Designing a Minibinder for a DUF192 Protein

A tryptophan sits beside a phenylalanine on a helix of the target, a DUF192 domain-containing protein from Bacillales. An arginine and a leucine follow, and nearby loops add more aromatic residues to the site. The binder is a helical protein of 84 residues. All structures here, and the effects of every sequence change, are computed rather than measured.

Target sequence: MAVINLASNQVIAENVKIADSFWPRLKGLMGIKSISEDFALHLIPCTSIHTFFMKFPIDVLYLDQKNNIVGMEENLQPGKIGKKFSHAHSVIELHAGKVAQTGMTVGQTLTIVDMEGKLSKRVVQ

Starting binder: SQKAMLRFFEFLVEFLEGVKGDFPLEELKEGFRHIFRLYGDVLAKNLGKEAIDEAKEVTESSKTADELAAKLREVYEKIKKALQ

Here is the predicted structure of the unmutated complex.
């Protein structure tokens, strides 16, 4: 699976995990030593996050039901509760610095796609 | 820190209150069992052993998601009052 910014066709992350049950959404990234630059955690449904017991900062995207970015928090430090944003329905947690690196802005639309179909369609001429 | 752990406990209660209707009671209980297994000692050290023991008891004895949320809210309010 991959997270893609439809405004730029840029691949944001290719190592995507979904947190859609009680414990995975509450756990988030607690206790993990680090995440790779291509990692994303998609918490759905989710309107609020925390960074308690985390060991590194993260970038956070808040998405509405159509996957439009309605809010962002860059470099959110451990031991915090994230901000609340109107119309938020899900959250993507990313490697800190990813937002700056990719130039994502509020109002852009993301999509989450299965990359296996994309790879299987690659044909050598 | 005590203030950080109080905020974390408040978040746990608020998170539960927001989603309790979306999950079976046993799934909610299992999530809290994970929290206590991983962080119960840190919580007890900062918020009081008696209060955290009560939270564990409430987690096991509650018969509905609403009861679990209400009783964990009560534990939080006792801790908050005691730490004022």
């Amino acid at each position: 699976m991959a997270v893609i910014n439809l405004a730029s066709n840029q691949v944001i992350a290719e190592n995507v995990k979904i947190a859609d049950s009680f414990w995975p959404r509450l756990k988030g990234l607690m206790g993990i030593k680090s995440i790779s630059e291509d990692f994303a955690l998609h918490l759905i449904p989710c309107t609020s996050i925390h960074t308690f017991f985390m060991k590194f900062p993260i970038d956070v995207l808040y998405l509405d039901q159509k996957n439009n970015i309605v809010g962002m928090e860059e470099n959110l430090q451990p031991g915090k509760i994230g901000k609340k944003f109107s119309h938020a329905h899900s959250v993507i947690e990313l490697h800190a610095g990813k937002v700056a690196q990719t130039g994502m802005t509020v109002g852009q639309t993301l999509t989450i796609v299965d990359m296996e179909g994309k790879l299987s369609k690659r044909v050598v001429q | 820190s005590q203030k950080a752990m109080l905020r974390f406990f408040e978040f746990l209660v608020e998170f539960l209150e927001g989603v309790k209707g979306d999950f079976p009671l046993e799934e909610l209980k299992e999530g809290f069992r994970h929290i206590f297994r991983l962080y119960g000692d840190v919580l007890a050290k900062n918020l009081g052993k008696e209060a955290i023991d009560e939270a564990k008891e409430v987690t096991e004895s509650s018969k509905t998601a609403d009861e679990l949320a209400a009783k964990l809210r009560e534990v939080y309010e006792k801790i908050k009052k005691a730490l004022q």

The binder's first two helices and the loop between them face the site. Each trial applies a few swaps to the working design, the best binder so far, and is judged against it. Swaps are always in the binder.

Trial 1 swaps F to Y at position 23, a loop residue against target S21, F22 and R25, and I to N at position 35, against target W23 and L26. Predicted affinity is about unchanged, so the starting design stays. The tyrosine hydrogen-bonds to target R25 and the D20 backbone, while the asparagine loses L26. Gain and loss may cancel.

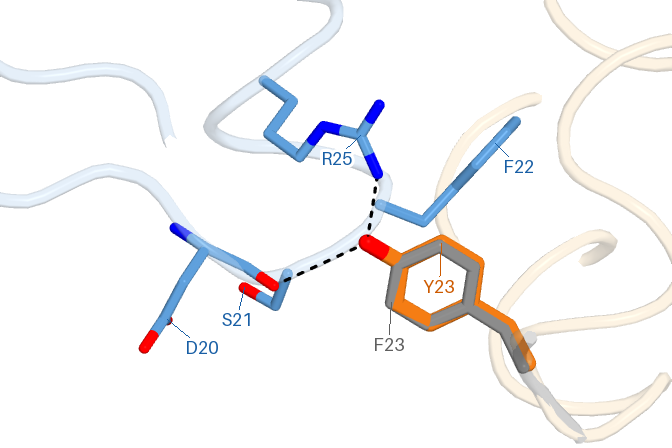
F to Y at position 23 near target D20, S21, F22 and R25, with the old side chain gray, the new one orange and the target blue. The close-ups each come from a single predicted structure, whose polar contacts are dashed; the text goes by what most predictions agree on, which may be fewer bonds.

Trial 2 swaps D to N at position 22, K to R at 56 and A to S at 65, none of which consistently touches the target. The variant is predicted to bind more tightly and becomes the working design. The new residues make no lasting contact either, so the interface offers no explanation.

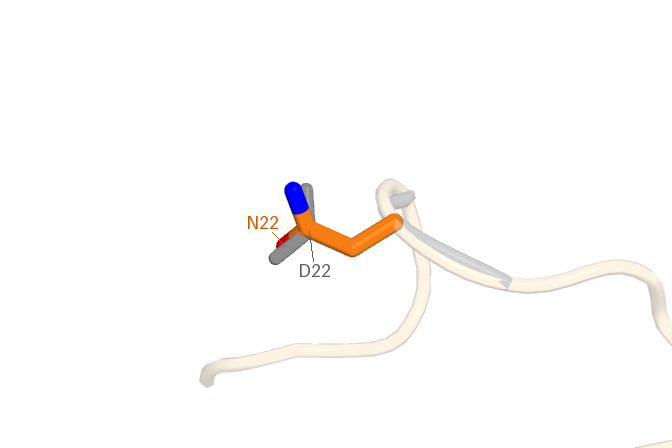
D to N at position 22, with no target residue near enough to draw.

Trial 3 swaps R to D at position 7, L to F at 16 and F to Y at 32. Binder R7 grazes target F52 and I81, while L16 brushes target F22 and F32 rests on it. The swaps are expected to reduce affinity greatly and are discarded. No reliable binding arrangement emerges, leaving the cause unknown.

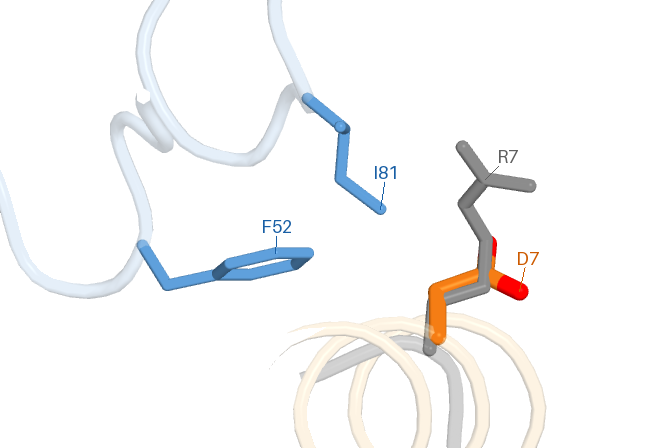
R to D at position 7, with target F52 and I81.

Trial 4 swaps R to Q at position 7, F to M at 8 and F to W at 23. Binder R7 is peripheral, F8 lies against target F52 and F53, and F23 against target S21, F22 and R25. Predicted binding is far weaker, and the working design stands. The binder cannot be placed with confidence, though altering two aromatic contacts at once is a plausible cause.

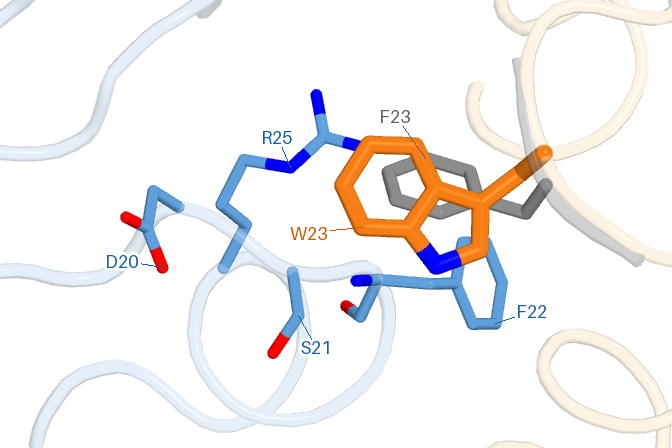
F to W at position 23, with target D20, S21, F22 and R25.

Trial 5 swaps A to E at position 4, which grazes target F52, F to L at 8, against target F52 and F53, and N to R at 22, which has no regular partner. This variant is predicted to bind more weakly and is dropped. The arginine reaches target P45 and the leucine keeps both phenylalanines, but binder F11 loses target L26. Leucine may fit this aromatic patch less well than a flat ring.

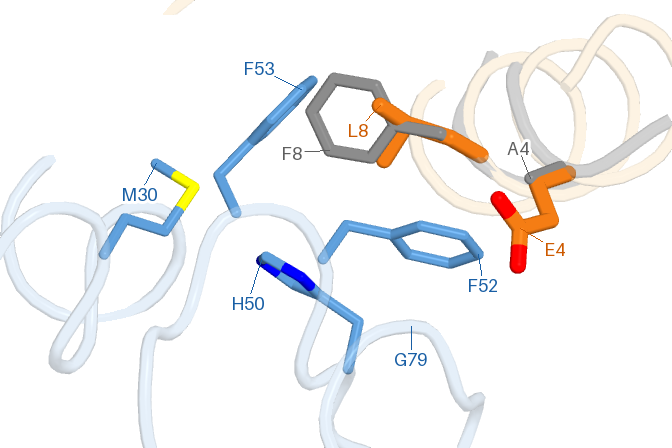
F to L at position 8 and A to E at 4, with target M30, H50, F52, F53 and G79.

Trial 6 swaps F to D at position 15, which contacts target F22, R25 and L26, and L to M at 72, away from the interface. The pair is expected to enhance affinity greatly, and both enter the working design. The aspartate forms a salt bridge with target R25, and binder F23 now reaches target D20. Giving the arginine an oppositely charged partner probably outweighs the lost ring, although the methionine's share is not isolated.

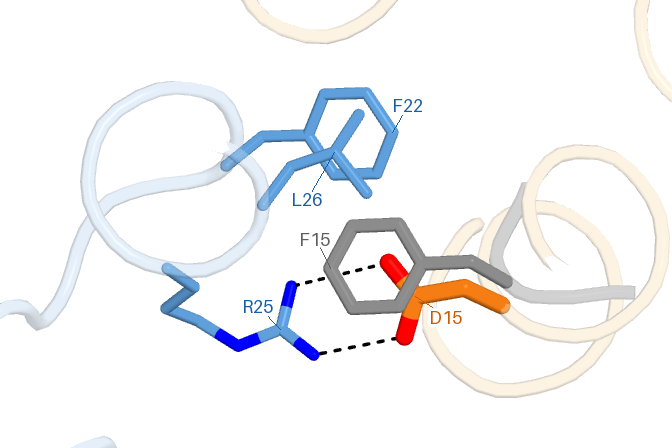
F to D at position 15, with target F22, R25 and L26.

Trial 7 swaps L to I at position 28, against target F22, and H to F at 34, against target W23. The pair is expected to reduce affinity and is not kept. Both residues retain their partners, while binder F23 loses target D20. The contacts give no clear reason for the decline.

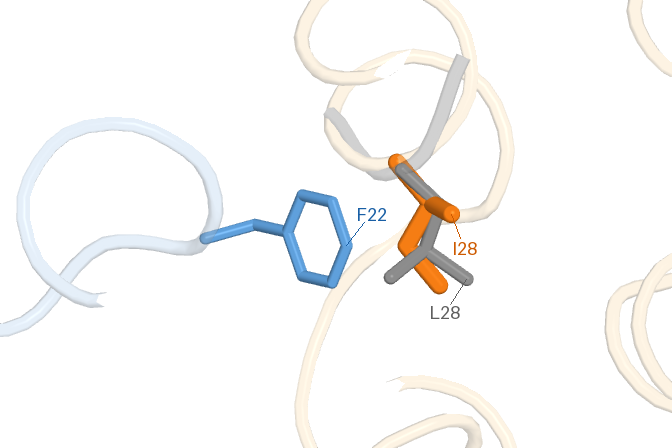
L to I at position 28, with target F22.

Trial 8 swaps F to Q at position 11, nestled among target L26, S48, I49, H50 and I81, and I to T at 35, against target W23 and L26. The variant is predicted to bind much more weakly and is set aside. Glutamine retains only I81, and threonine scarcely reaches its partners. These smaller, polar side chains probably leave hydrophobic surface poorly covered.

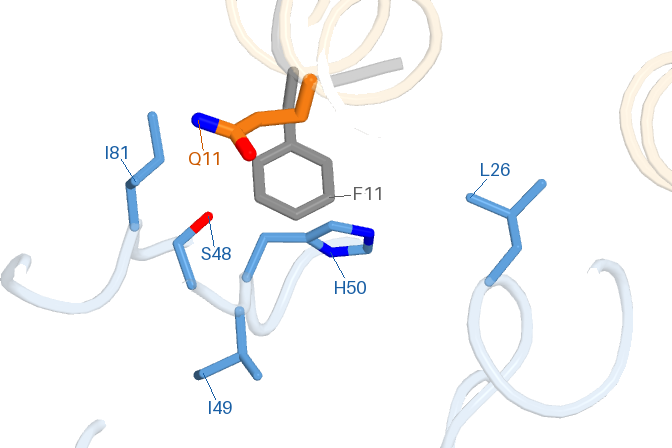
F to Q at position 11, with target L26, S48, I49, H50 and I81.

Trial 9 swaps F to Y at position 8, against target F52 and F53, and F to Y at 23, against target D20, S21, F22, R25 and P45. Predicted affinity holds level, and the working design stays. Binder Y8 adds target H50, while Y23 hydrogen-bonds to the target's D20 backbone but gives up R25 and P45. Both positions seem to tolerate a hydroxyl on the ring.

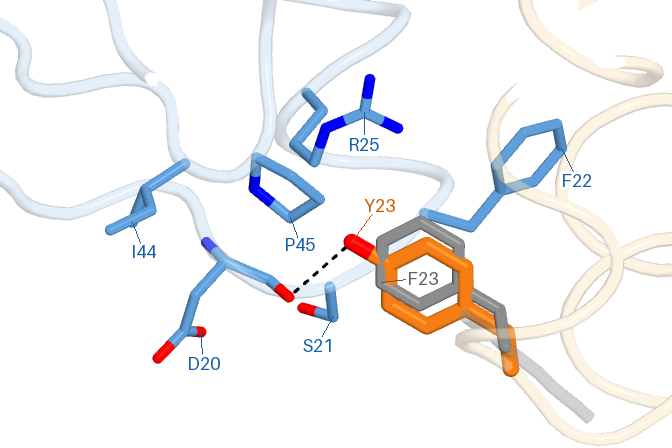
F to Y at position 23, with target D20, S21, F22, R25, I44 and P45.

Trial 10 swaps D to E at position 15, the partner of target R25, V to A at 19, against target F22 and R25, and G to A at 31, just touching target F22 and W23. Weaker binding is predicted, so none is kept. Binder A31 makes fuller contact, but A19 loses R25, and E15 lies against target F22 without a salt bridge. Charge alone seems insufficient, and side-chain length may matter too.

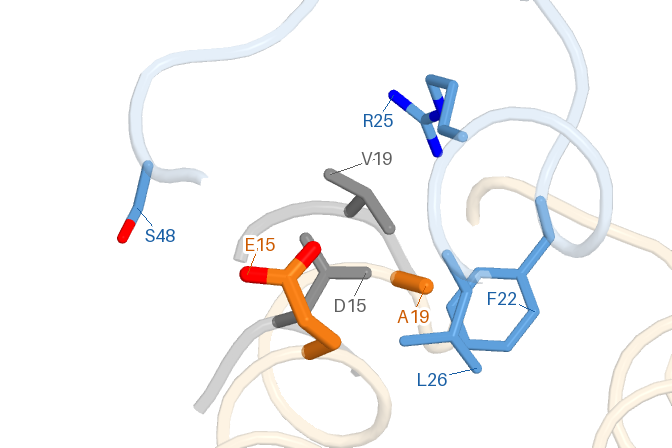
D to E at position 15 and V to A at 19, with target F22, R25, L26 and S48.

Trial 11 swaps R to M at position 7, F to S at 11 and G to L at 31. Binder R7 and G31 only skim the target, while F11 sits between target L26 and the loop around H50. The swaps are expected to reduce affinity sharply and are abandoned. No dependable complex is predicted. Serine may leave a hollow, and leucine may crowd target F22 and W23.

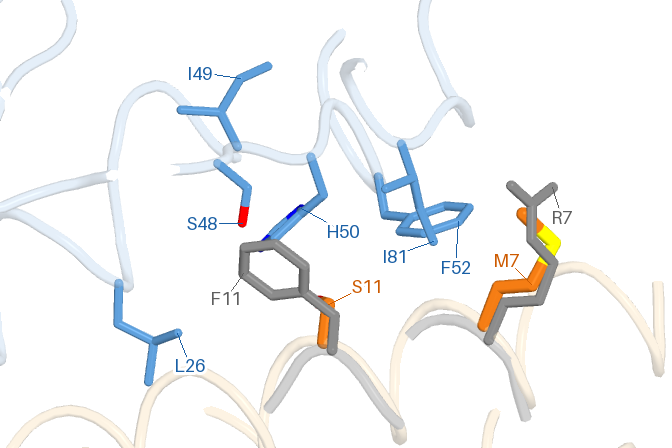
F to S at position 11 and R to M at 7, with target L26, S48, I49, H50, F52 and I81.

Trial 12 swaps V to I at position 19 and F to I at 23, both in contact with target F22 and R25. The variant is predicted to bind far more weakly and is dropped. Binder I23 hardly reaches the target, I19 loses R25, and the D15 salt bridge disappears. The original pair may help hold the arginine in place.

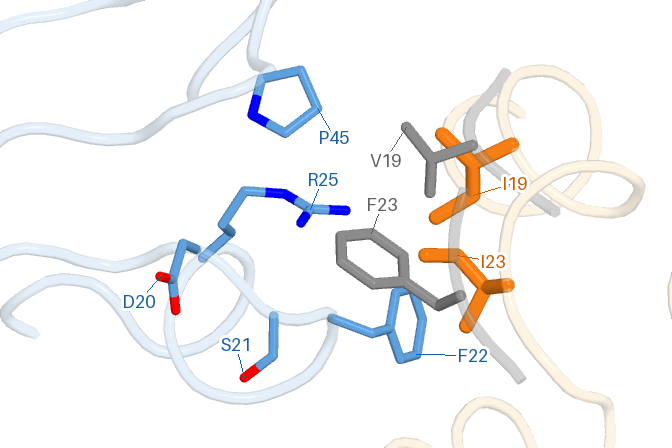
F to I at position 23 and V to I at 19, with target D20, S21, F22, R25 and P45.

Trial 13 swaps F to R at position 23, beside target R25, F to E at 32, against target F22, and I to L at 35, against target W23 and L26. Predicted affinity falls, and the working design remains. Binder R23 hydrogen-bonds to the target's D20 backbone but brings positive charge near R25, and the salt bridge is lost. Binder E32 only grazes target F22, and L35 loses L26. Repulsion and thinner packing may both contribute.

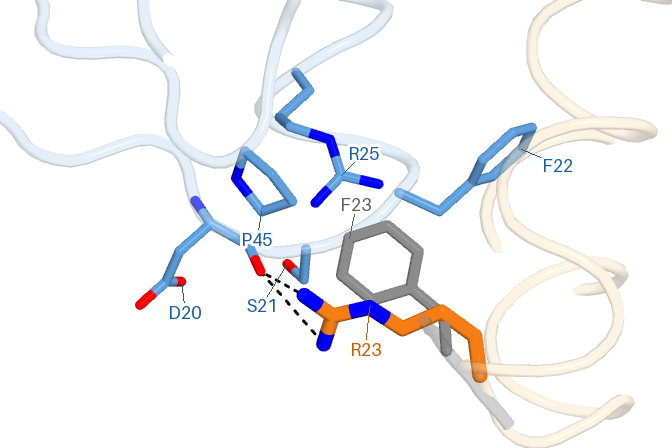
F to R at position 23, with target D20, S21, F22, R25 and P45.

Trial 14 swaps F to Y at position 8, against target F52 and F53, L to F at 28, against target F22, and G to M at 31, close to target F22 and W23. Much weaker binding is predicted, and the swaps are discarded. The binder finds no convincing placement. Since Y8 is tolerated in trial 9, added bulk around target F22 is the likelier cause.

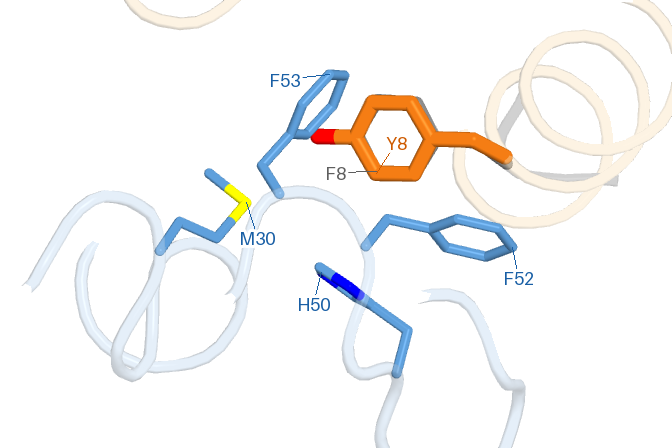
F to Y at position 8, with target M30, H50, F52 and F53.

Trial 15 swaps A to V at position 4, which brushes target F52, D to A at 15, paired with target R25, and F to Y at 23, also beside R25. The set is expected to reduce affinity greatly and is not kept. Valine meets F52 more fully, and tyrosine hydrogen-bonds to R25 and the D20 backbone, but alanine cannot form a salt bridge. With Y23 tolerated earlier, the missing aspartate is the leading suspect.

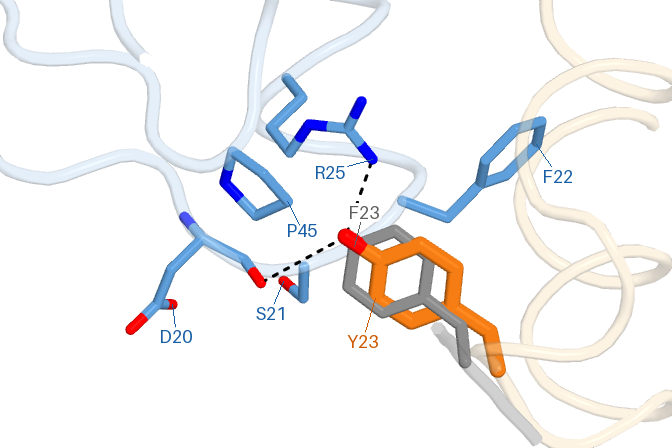
F to Y at position 23, with target D20, S21, F22, R25 and P45.

Trial 16 swaps A to P at position 4, at the edge of target F52, and L to I at 28, against target F22. Predicted binding is much the same, so the working design stays. Both contacts persist, and binder E14 gains a salt bridge with target K84 without evident benefit. Isoleucine appears acceptable, which points tentatively to the position 34 swap in trial 7.

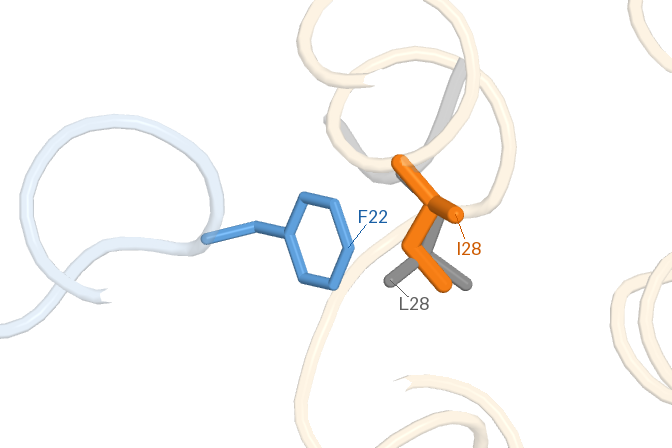
L to I at position 28, with target F22.

Trial 17 swaps F to Y at position 11, among target L26, S48, I49, H50 and I81, G to M at 31, near target F22 and W23, and L to W at 38, against target W23. The variant is predicted to bind far more weakly and is dropped. Tyrosine hydrogen-bonds to the S48 backbone and methionine contacts target F22, W23 and L26, but binder W38 loses target W23 and binder F32 loses target F22. The larger side chains may disturb how the second helix sits.

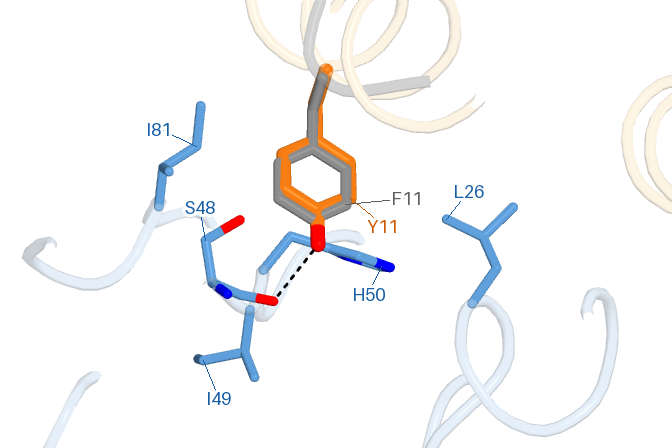
F to Y at position 11, with target L26, S48, I49, H50 and I81.

The best design is the one from trial 6, carrying N22, R56 and S65 from trial 2 along with D15 and M72. It is predicted to bind far more tightly than the start, with a confidently modelled interface.

Final binder: SQKAMLRFFEFLVEDLEGVKGNFPLEELKEGFRHIFRLYGDVLAKNLGKEAIDEAREVTESSKTSDELAAKMREVYEKIKKALQ

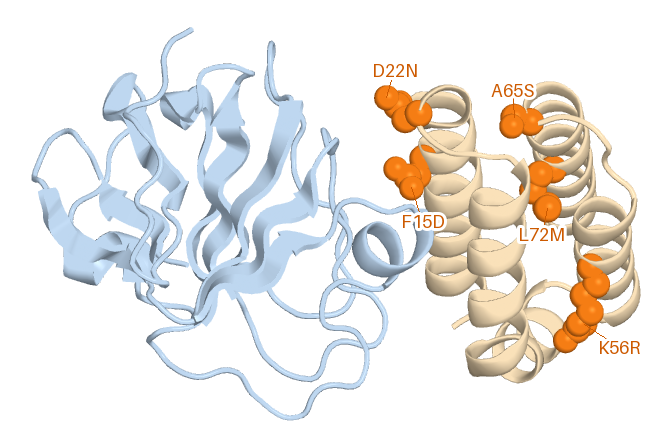
The final complex, with the target pale blue, the binder pale orange and side chains that differ from the start as orange spheres.

The predictions favor a largely hydrophobic binding face with a well-placed negative charge: aspartate at binder position 15, paired with target R25 and supported by V19 and an aromatic ring at 23. They favor phenylalanine at 11, between target L26 and the H50 loop, and a ring at 8 against target F52 and F53. Tyrosine seems acceptable at 8 and 23. Binder L28 and F32 cover target F22, while H34, I35 and L38 cover target W23. Binder M5, Y39 and V42 meet target F53, and L12 meets L26, though these are never varied.

Because swaps come in groups, the cautions are inferences. The predictions argue against smaller polar residues at 11, glutamate or alanine at 15, positive charge beside target R25, and extra bulk on the second helix, especially in place of G31. Added hydrogen bonds bring no predicted gain in these trials, so the safer course is to preserve the close packing and the salt bridge to target R25.